Sequence changes in a minibinder against the UPF0434 protein KDJ45_01470

The target was the UPF0434 protein KDJ45_01470 from Alphaproteobacteria: MGEDTSRENKNEGVVEVPPPASEPAPRELDPRLLAMLACPVSKRPLNYDRQRQELVSKAARLAFPIRDGVPLLTLDSARHLDE

The starting design was a minibinder of 66 residues: SAEEFVEVLKDMSPKQLRKYRQVIAENIRIMLDALSKEERKRIIKKFRKVLARAGDPFFEEFLKNA

Computed backbone of the complex, before any changes:
Amino acid sequence: MGEDTSRENKNEGVVEVPPPASEPAPRELDPRLLAMLACPVSKRPLNYDRQRQELVSKAARLAFPIRDGVPLLTLDSARHLDE
Amino acid sequence: SAEEFVEVLKDMSPKQLRKYRQVIAENIRIMLDALSKEERKRIIKKFRKVLARAGDPFFEEFLKNA
């Protein structure tokens, strides 16, 4: 059962040339895309926290994580800012 | 605005569109919810054209249900 899923995730051997160390910055979103993102709860703009790798919604008091350069804009993924 | 977001997406490569597809779709949904029905239909056509470059059925399914 589990072995079938690993074959579907095996795109490393057939993909184009894997990039060397020249792509360490893919963890950052395109700044133009970042500037246009809105909080799914408050509908207000998000603030990028580079240190924490989060998009912060002060209005909703939530911080949405950025995982592997991709924001996770779901409530289940969000950290609450009530501290 | 939604039209500004279309311009941002035009400059993204197909790989970038696929990589950020869920974030793009969620942001589009928020923008569409703020529009009238007529503006929504017009803007969806623009997003469909720009996002077709991704070659990802995710966007077609999203826009059909938007």

The site combined a helical stretch of the target, carrying R32, L33 and M36, with the loops beside it. From the binder's first helix, F5 lay against target L33 and M36, while V8 and D11 met target R32, the aspartate through a salt bridge. Along the second helix, binder K19, Y20, V23 and I30 covered a largely hydrophobic surface that included target L37, P40, V70 and P71, and binder N27 hydrogen-bonded to the target's backbone.

All structures and outcomes here were computed rather than measured, with the effect of each change judged from a prediction of the complex. Each mutant was built on and compared with the baseline, the best design up to that point, and its changes were carried forward only if it ranked higher.

1. K15Y put an aromatic ring in place of a second-helix lysine that had no consistent contact with the target. The ranking hardly moved. The tyrosine found no lasting partner either, which suggested that this position lay outside the working interface.

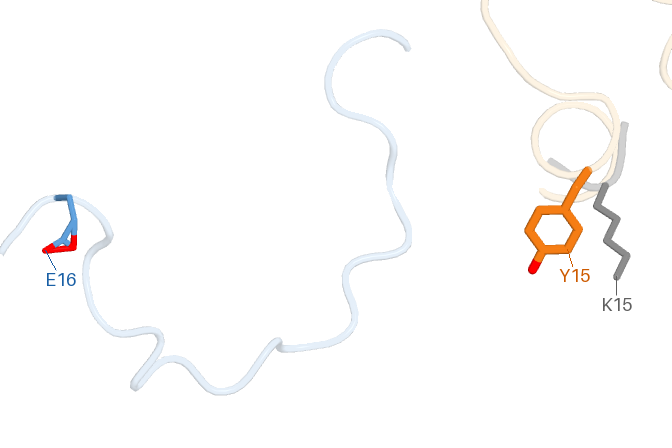
Binder change K15Y near target E16, with the old side chain in gray, the new one in orange and the target in blue. These views use one predicted model apiece and draw its polar contacts as dashes; some don't hold up in repeat predictions, and the text doesn't count them.

2. I30M changed the second-helix isoleucine that rested against target A38, P40 and K43. The modelled interaction got weaker. Methionine still reached target A38 and P40 but no longer K43. Both side chains are hydrophobic, so shape was the likelier issue: a compact, branched residue may have fitted this loop better than a flexible, linear one.

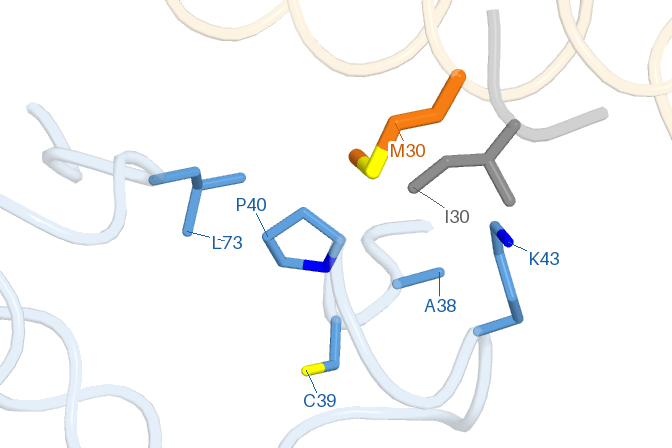
Binder change I30M with target A38, C39, P40, K43 and L73.

3. M31I altered the next residue along, a methionine that only grazed target M36. This mutant ranked lower. The binder could no longer be placed reliably, so there were no new contacts to interpret, and the marginal original contact did not explain the loss.

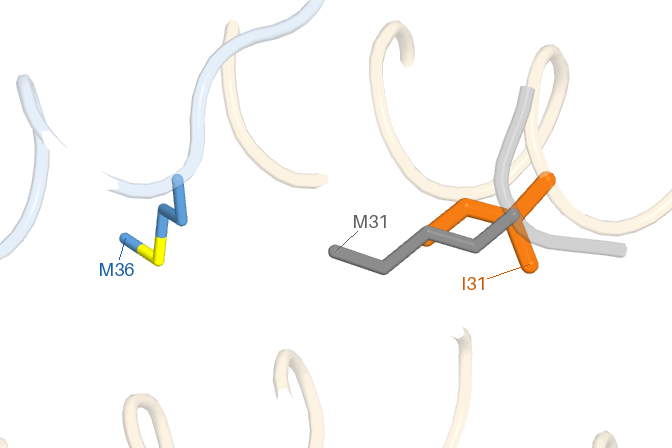
Binder change M31I beside target M36.

4. Y20N and N27I came together in the second helix. The tyrosine had covered target L29, L33 and V70, and the asparagine had touched target L37 while hydrogen-bonding to the backbone of M36 and A38. The pair was predicted to impair binding. The binder shifted, leaving N20 with only target L33 and I27 against target L33, M36 and L37. Binder E4, M12 and Q22 picked up target M36, L33 and V70 respectively, while binder I30 left target P40. An isoleucine side chain cannot form hydrogen bonds, which was a plausible cost, but its effect could not be separated from that of shortening residue 20.

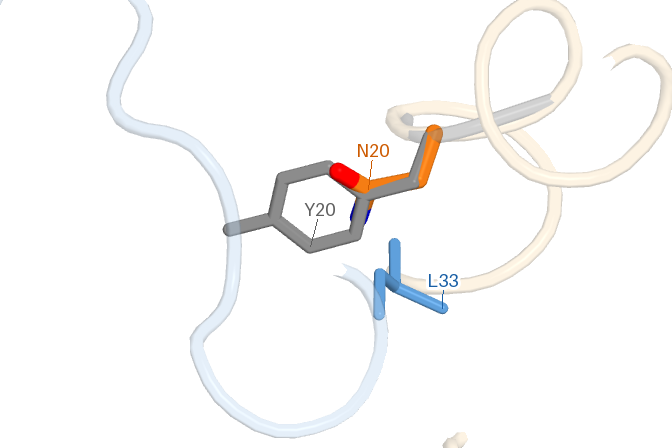
Binder change Y20N near target L33, with the old binder superimposed on the new pose.

5. E7R reversed the charge of a first-helix glutamate at the fringe of target R32. The prediction was essentially unchanged. The arginine made no persistent contact, although binder E4 now lay against target M36. Any attraction between the original glutamate and target R32 had apparently contributed little.

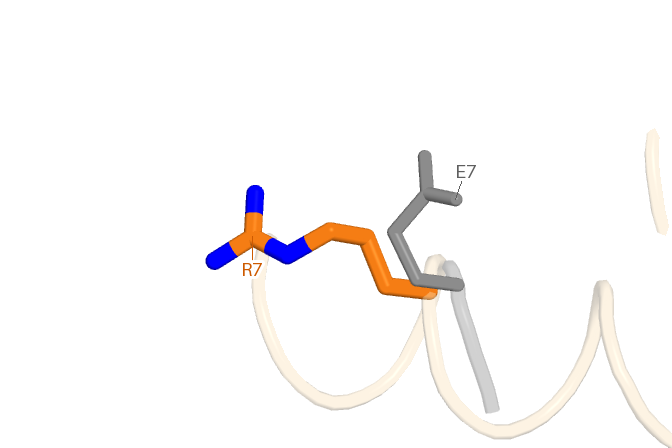
Binder change E7R, with no target residue near enough to show.

6. V23P replaced a second-helix valine lying against target L37 and P71, and S36G replaced a binder loop serine with no regular target partner. The mutant ranked higher and became the baseline, carrying both changes forward. P23 kept the valine's contacts and added target V70 and L73, while G36 stayed clear of the target. Proline often disrupts a helix, but here its compact ring seemed to suit the hydrophobic patch. The contacts pointed to position 23, although neither change was tested alone and an indirect contribution from the glycine remained possible.

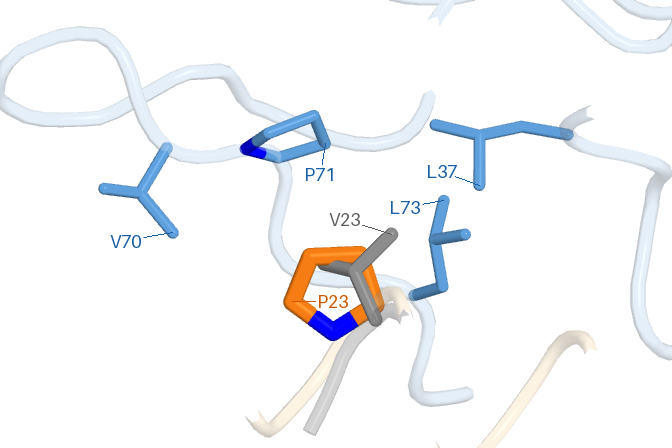
Binder change V23P among target L37, V70, P71 and L73.

7. N27Q added a methylene to the asparagine that touched target L37 and bonded to the backbone of target M36 and A38. The result was neither a predicted gain nor a loss, so N27 stayed. Glutamine reproduced the same contacts. The site apparently tolerated the extra length when an amide was still there to meet the backbone.

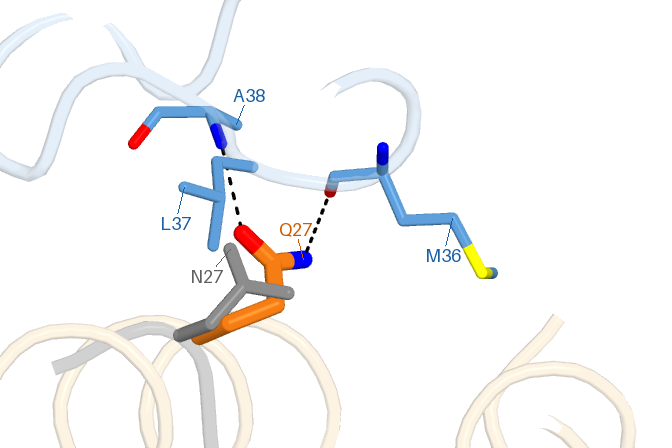
Binder change N27Q with target M36, L37 and A38.

8. E26I exchanged a second-helix glutamate, which leaned on target L73, for isoleucine. The modelled interaction got stronger, and I26 joined the baseline. The new side chain touched target P40 as well as L73, and binder E4 gained a contact with target M36. Leucine and proline side chains offer a carboxylate nothing to pair with, so an uncharged, nonpolar neighbor was probably a better match.

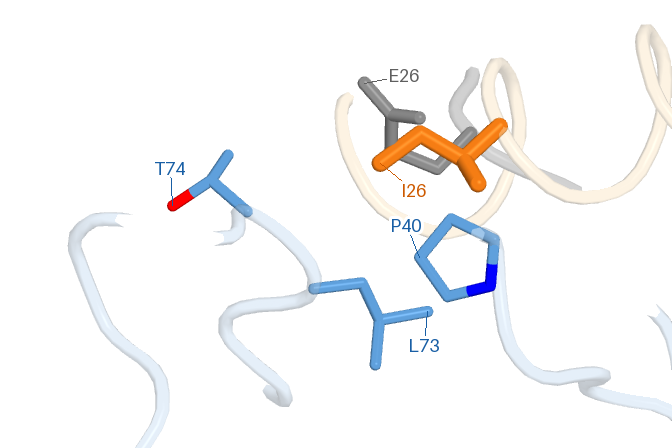
Binder change E26I near target P40, L73 and T74.

9. P23E and M31R introduced charges into the second helix, where the proline sat against target P71 and L73 in this baseline and the methionine skimmed target M36. The predicted loss was large. No dependable arrangement of the complex emerged. Pressing a carboxylate against the hydrophobic patch would likely have been costly, but position 31 had already proved sensitive on its own, so either change could have contributed.

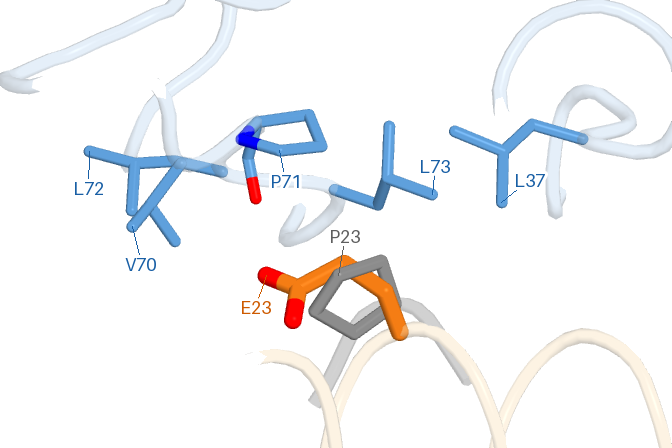
Binder change P23E with target L37, V70, P71, L72 and L73.

10. E7Q neutralized the first-helix glutamate that brushed target R32, and K19L replaced the second-helix lysine lying along target V70. Together they ranked below the baseline. L19 still met target V70, and Q7 had no stable contact. The extra hydrophobicity brought no new partner, but the contacts showed neither why the mutant fell nor which change was responsible.

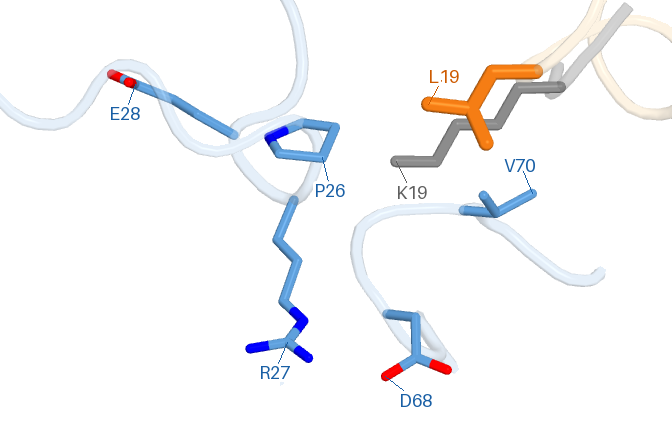
Binder change K19L with target P26, R27, E28, D68 and V70.

11. P23N and I30Q placed amides at two second-helix positions, the first in contact with target P71 and L73 and the second with target A38, P40 and K43. The modelled interaction became much weaker. The binder's placement was too uncertain to assign contacts. Replacing two nonpolar side chains with groups that prefer water or hydrogen-bond partners probably undermined the packing along this helix, though the share of each was unknown.

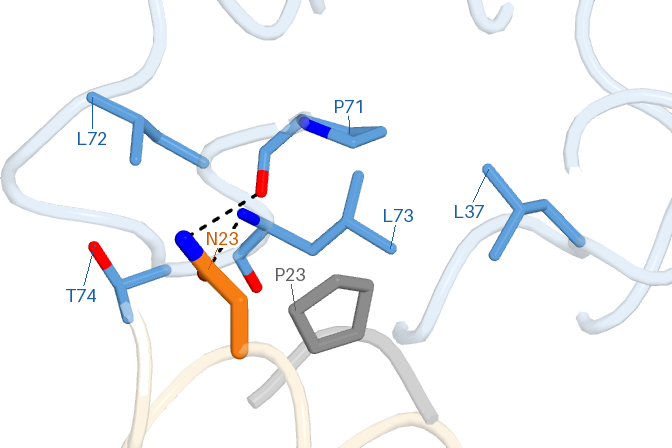
Binder change P23N with target L37, P71, L72, L73 and T74.

12. Q16E gave a negative charge to a glutamine early in the second helix that had no sustained target contact. The mutant ranked about level with the baseline and was not kept. Binder E16 came close to the like-charged target D30, and binder E4, V8 and I26 lost their respective contacts with target M36, L33 and P40. These differences looked unfavorable but cost nothing evident, perhaps because they were peripheral.

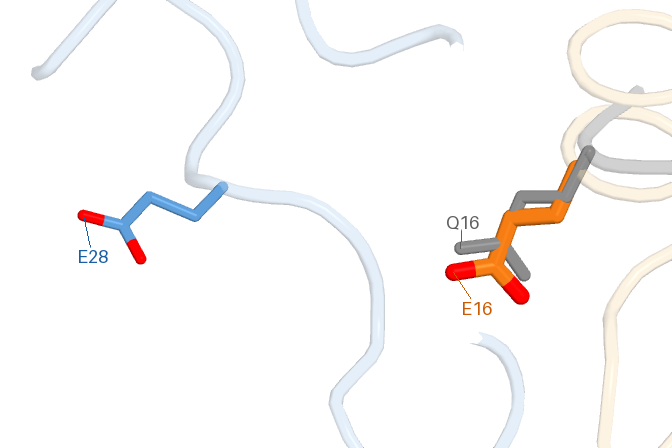
Binder change Q16E near target E28.

13. Y20Q swapped the second-helix tyrosine, by then resting on target L33, V70 and P71, for glutamine. This was predicted to improve binding greatly, and the mutant became the baseline. Q20 retained target L33 and V70 and formed a hydrogen bond to the backbone of target G69. Next to it, binder K19 gained salt bridges to target E28 and D68, while binder I26 lost touch with target P40. Glutamine seemed long enough to preserve the packing while presenting an amide to the loop backbone, and removing the bulky ring may have let this end of the helix settle more comfortably.

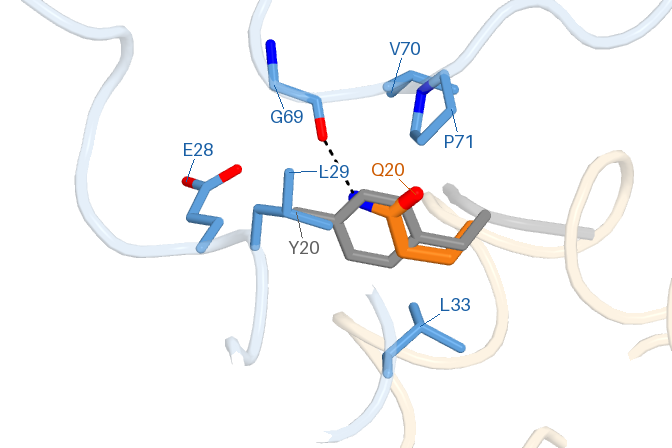
Binder change Y20Q among target E28, L29, L33, G69, V70 and P71.

14. K19T shortened the lysine that now formed salt bridges with target E28 and D68, bonded to the D68 backbone and lay along target V70. The modelled interaction was about as strong as before, and the baseline kept K19. Threonine retained only a glancing contact with target V70, while binder I24 came against target L33. Exposed salt bridges often yield little net energy because water competes for both charges. Their dispensability here suggested that they had not been the main source of the gain from Y20Q.

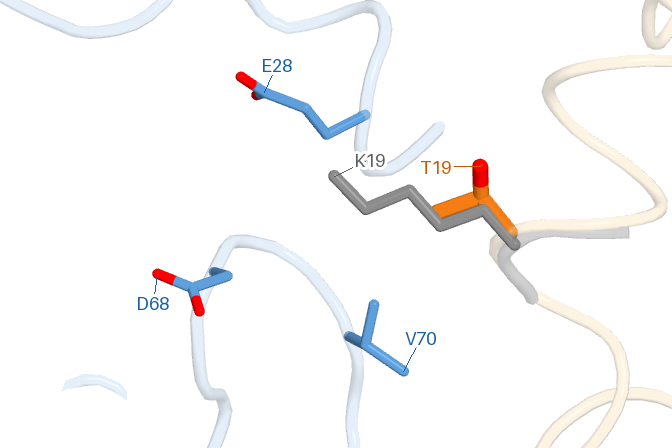
Binder change K19T with target E28, D68 and V70.

15. V8T added a hydroxyl where the first helix met target R32 and L33, and Q20V replaced the glutamine that touched target L33 and V70 and bonded to the G69 backbone. The mutant ranked far lower. T8 kept the same partners, but V20 contacted target L29 and V70 with no hydrogen bond, and binder K19 lost its salt bridges. The visible disruption centered on position 20, making loss of the amide the likelier cause, although V8T could not be excluded.

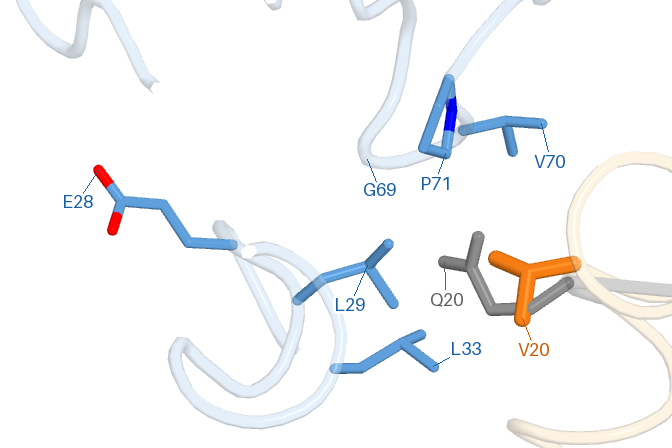
Binder change Q20V among target E28, L29, L33, G69, V70 and P71.

16. N27S substituted a small hydroxyl side chain for the asparagine that lay on target L37 and bridged the backbone of target M36 and A38. A predicted loss followed. Serine kept the L37 contact and the bond to A38 but not the bond to M36, and binder E4 and I30 came away from target M36 and P40 respectively. Since glutamine had been tolerated, the position seemed to need an amide's ability to span this stretch of backbone.

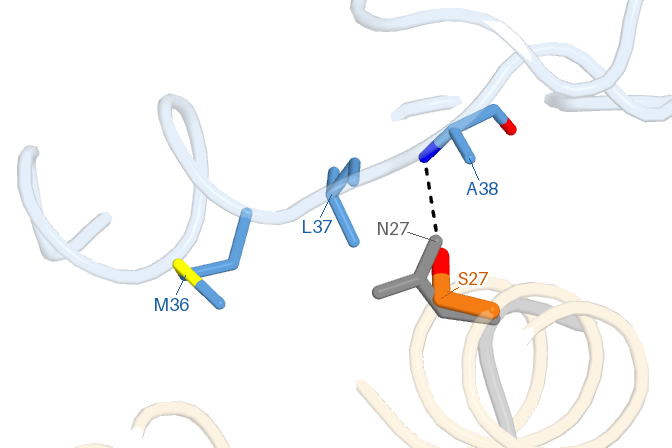
Binder change N27S with target M36, L37 and A38.

17. F5L replaced the first-helix phenylalanine that lay across target L33 and M36. The change was predicted to impair binding. Leucine reached only target M36, and although binder I24 now touched target L33, binder N27 lost its hydrogen bond to the target M36 backbone. The broader ring probably covered the target helix better and may also have helped keep the neighboring polar contact aligned.

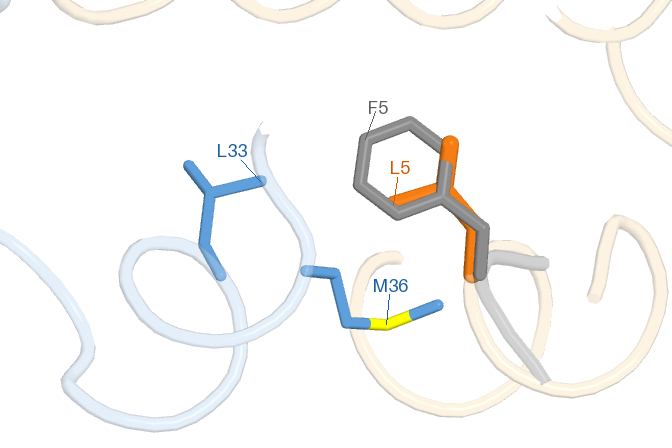
Binder change F5L beside target L33 and M36.

18. Q20D put a shorter, acidic residue in place of the glutamine that contacted target L33, V70 and the G69 backbone. The modelled interaction weakened sharply. Aspartate kept only target L33, and binder K19 lost its packing against target E28 and its salt bridge with target D68. Aspartate has less reach and cannot donate a hydrogen bond from its charged side chain, which probably made it a poor partner for this loop. The target's nearby acidic residues may also have repelled it.

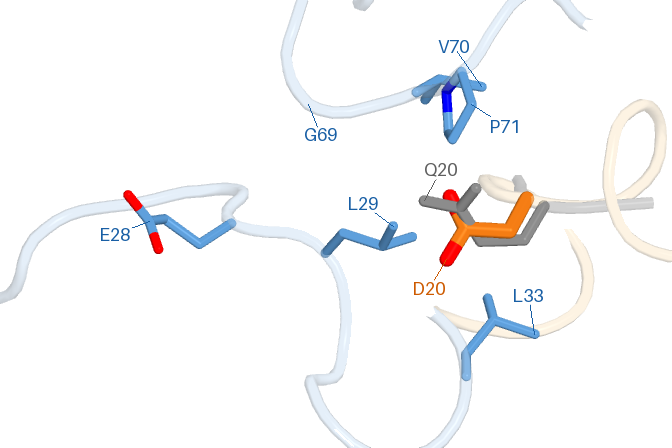
Binder change Q20D among target E28, L29, L33, G69, V70 and P71.

19. S1Q enlarged the binder's N-terminal serine, which made only faint contact with target M36. The ranking stayed much the same, and the serine was retained. Glutamine engaged that methionine just as lightly, as might be expected at a chain end on the edge of the site.

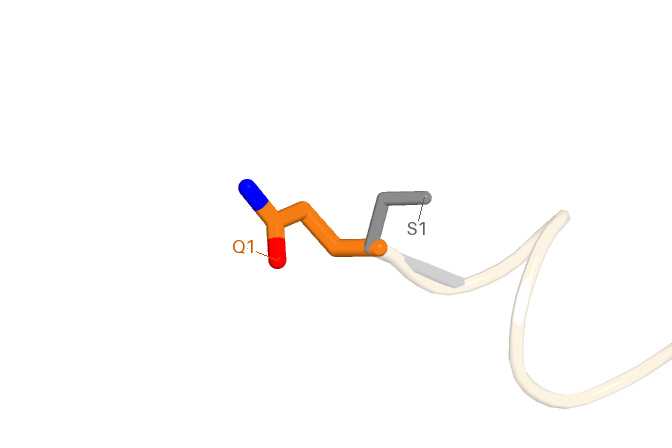
Binder change S1Q, with no target residue within drawing range.

The best design was mutant 13, which carried Y20Q, V23P, E26I and S36G. It ranked far above the starting design, and its interface was predicted with confidence.

Its sequence was: SAEEFVEVLKDMSPKQLRKQRQPIAINIRIMLDALGKEERKRIIKKFRKVLARAGDPFFEEFLKNA

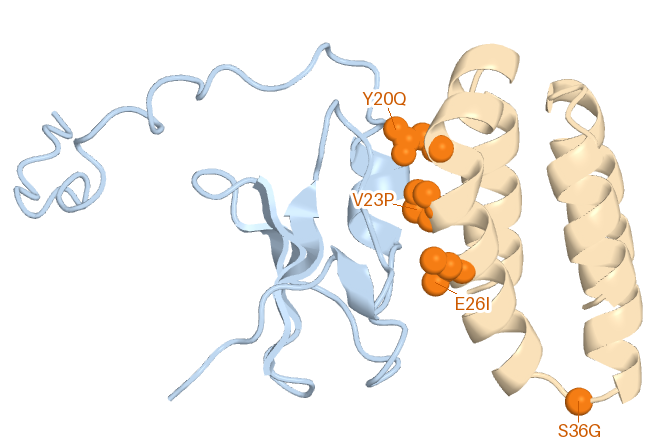
The whole final complex, with the target in pale blue, the binder in pale orange and the side chains that differ from the start as orange spheres.

Overall, the predictions favored a binder that covered the target's hydrophobic surface while offering amides to its loop backbone. Binder position 20 did best with glutamine, which lay against target L33 and V70 and bonded to G69. Tyrosine and aspartate ranked far below it, and asparagine and valine appeared only in double mutants that lost ground. Binder position 27 accepted asparagine or glutamine against the backbone of target M36 and A38, whereas serine fell short.

Around those amides, the favored side chains were nonpolar and particular in shape: phenylalanine at binder position 5 over target L33 and M36, isoleucine at 26 against target L73, and isoleucine at 30 against target A38, P40 and K43. Proline at 23 fitted among target L37, V70, P71 and L73, though its gain was seen only together with S36G. Binder V8 and D11 remained against target R32, but neither was tested alone.

The predictions argued against polar or charged residues at binder positions 23 and 30, on the evidence of double mutants, and against even the conservative changes F5L, I30M and M31I. The single changes at binder positions 1, 7, 15, 16 and 19 made little difference, even when salt bridges were lost, so close nonpolar fit and backbone hydrogen bonds appeared to matter more to this target than charge pairing at the rim.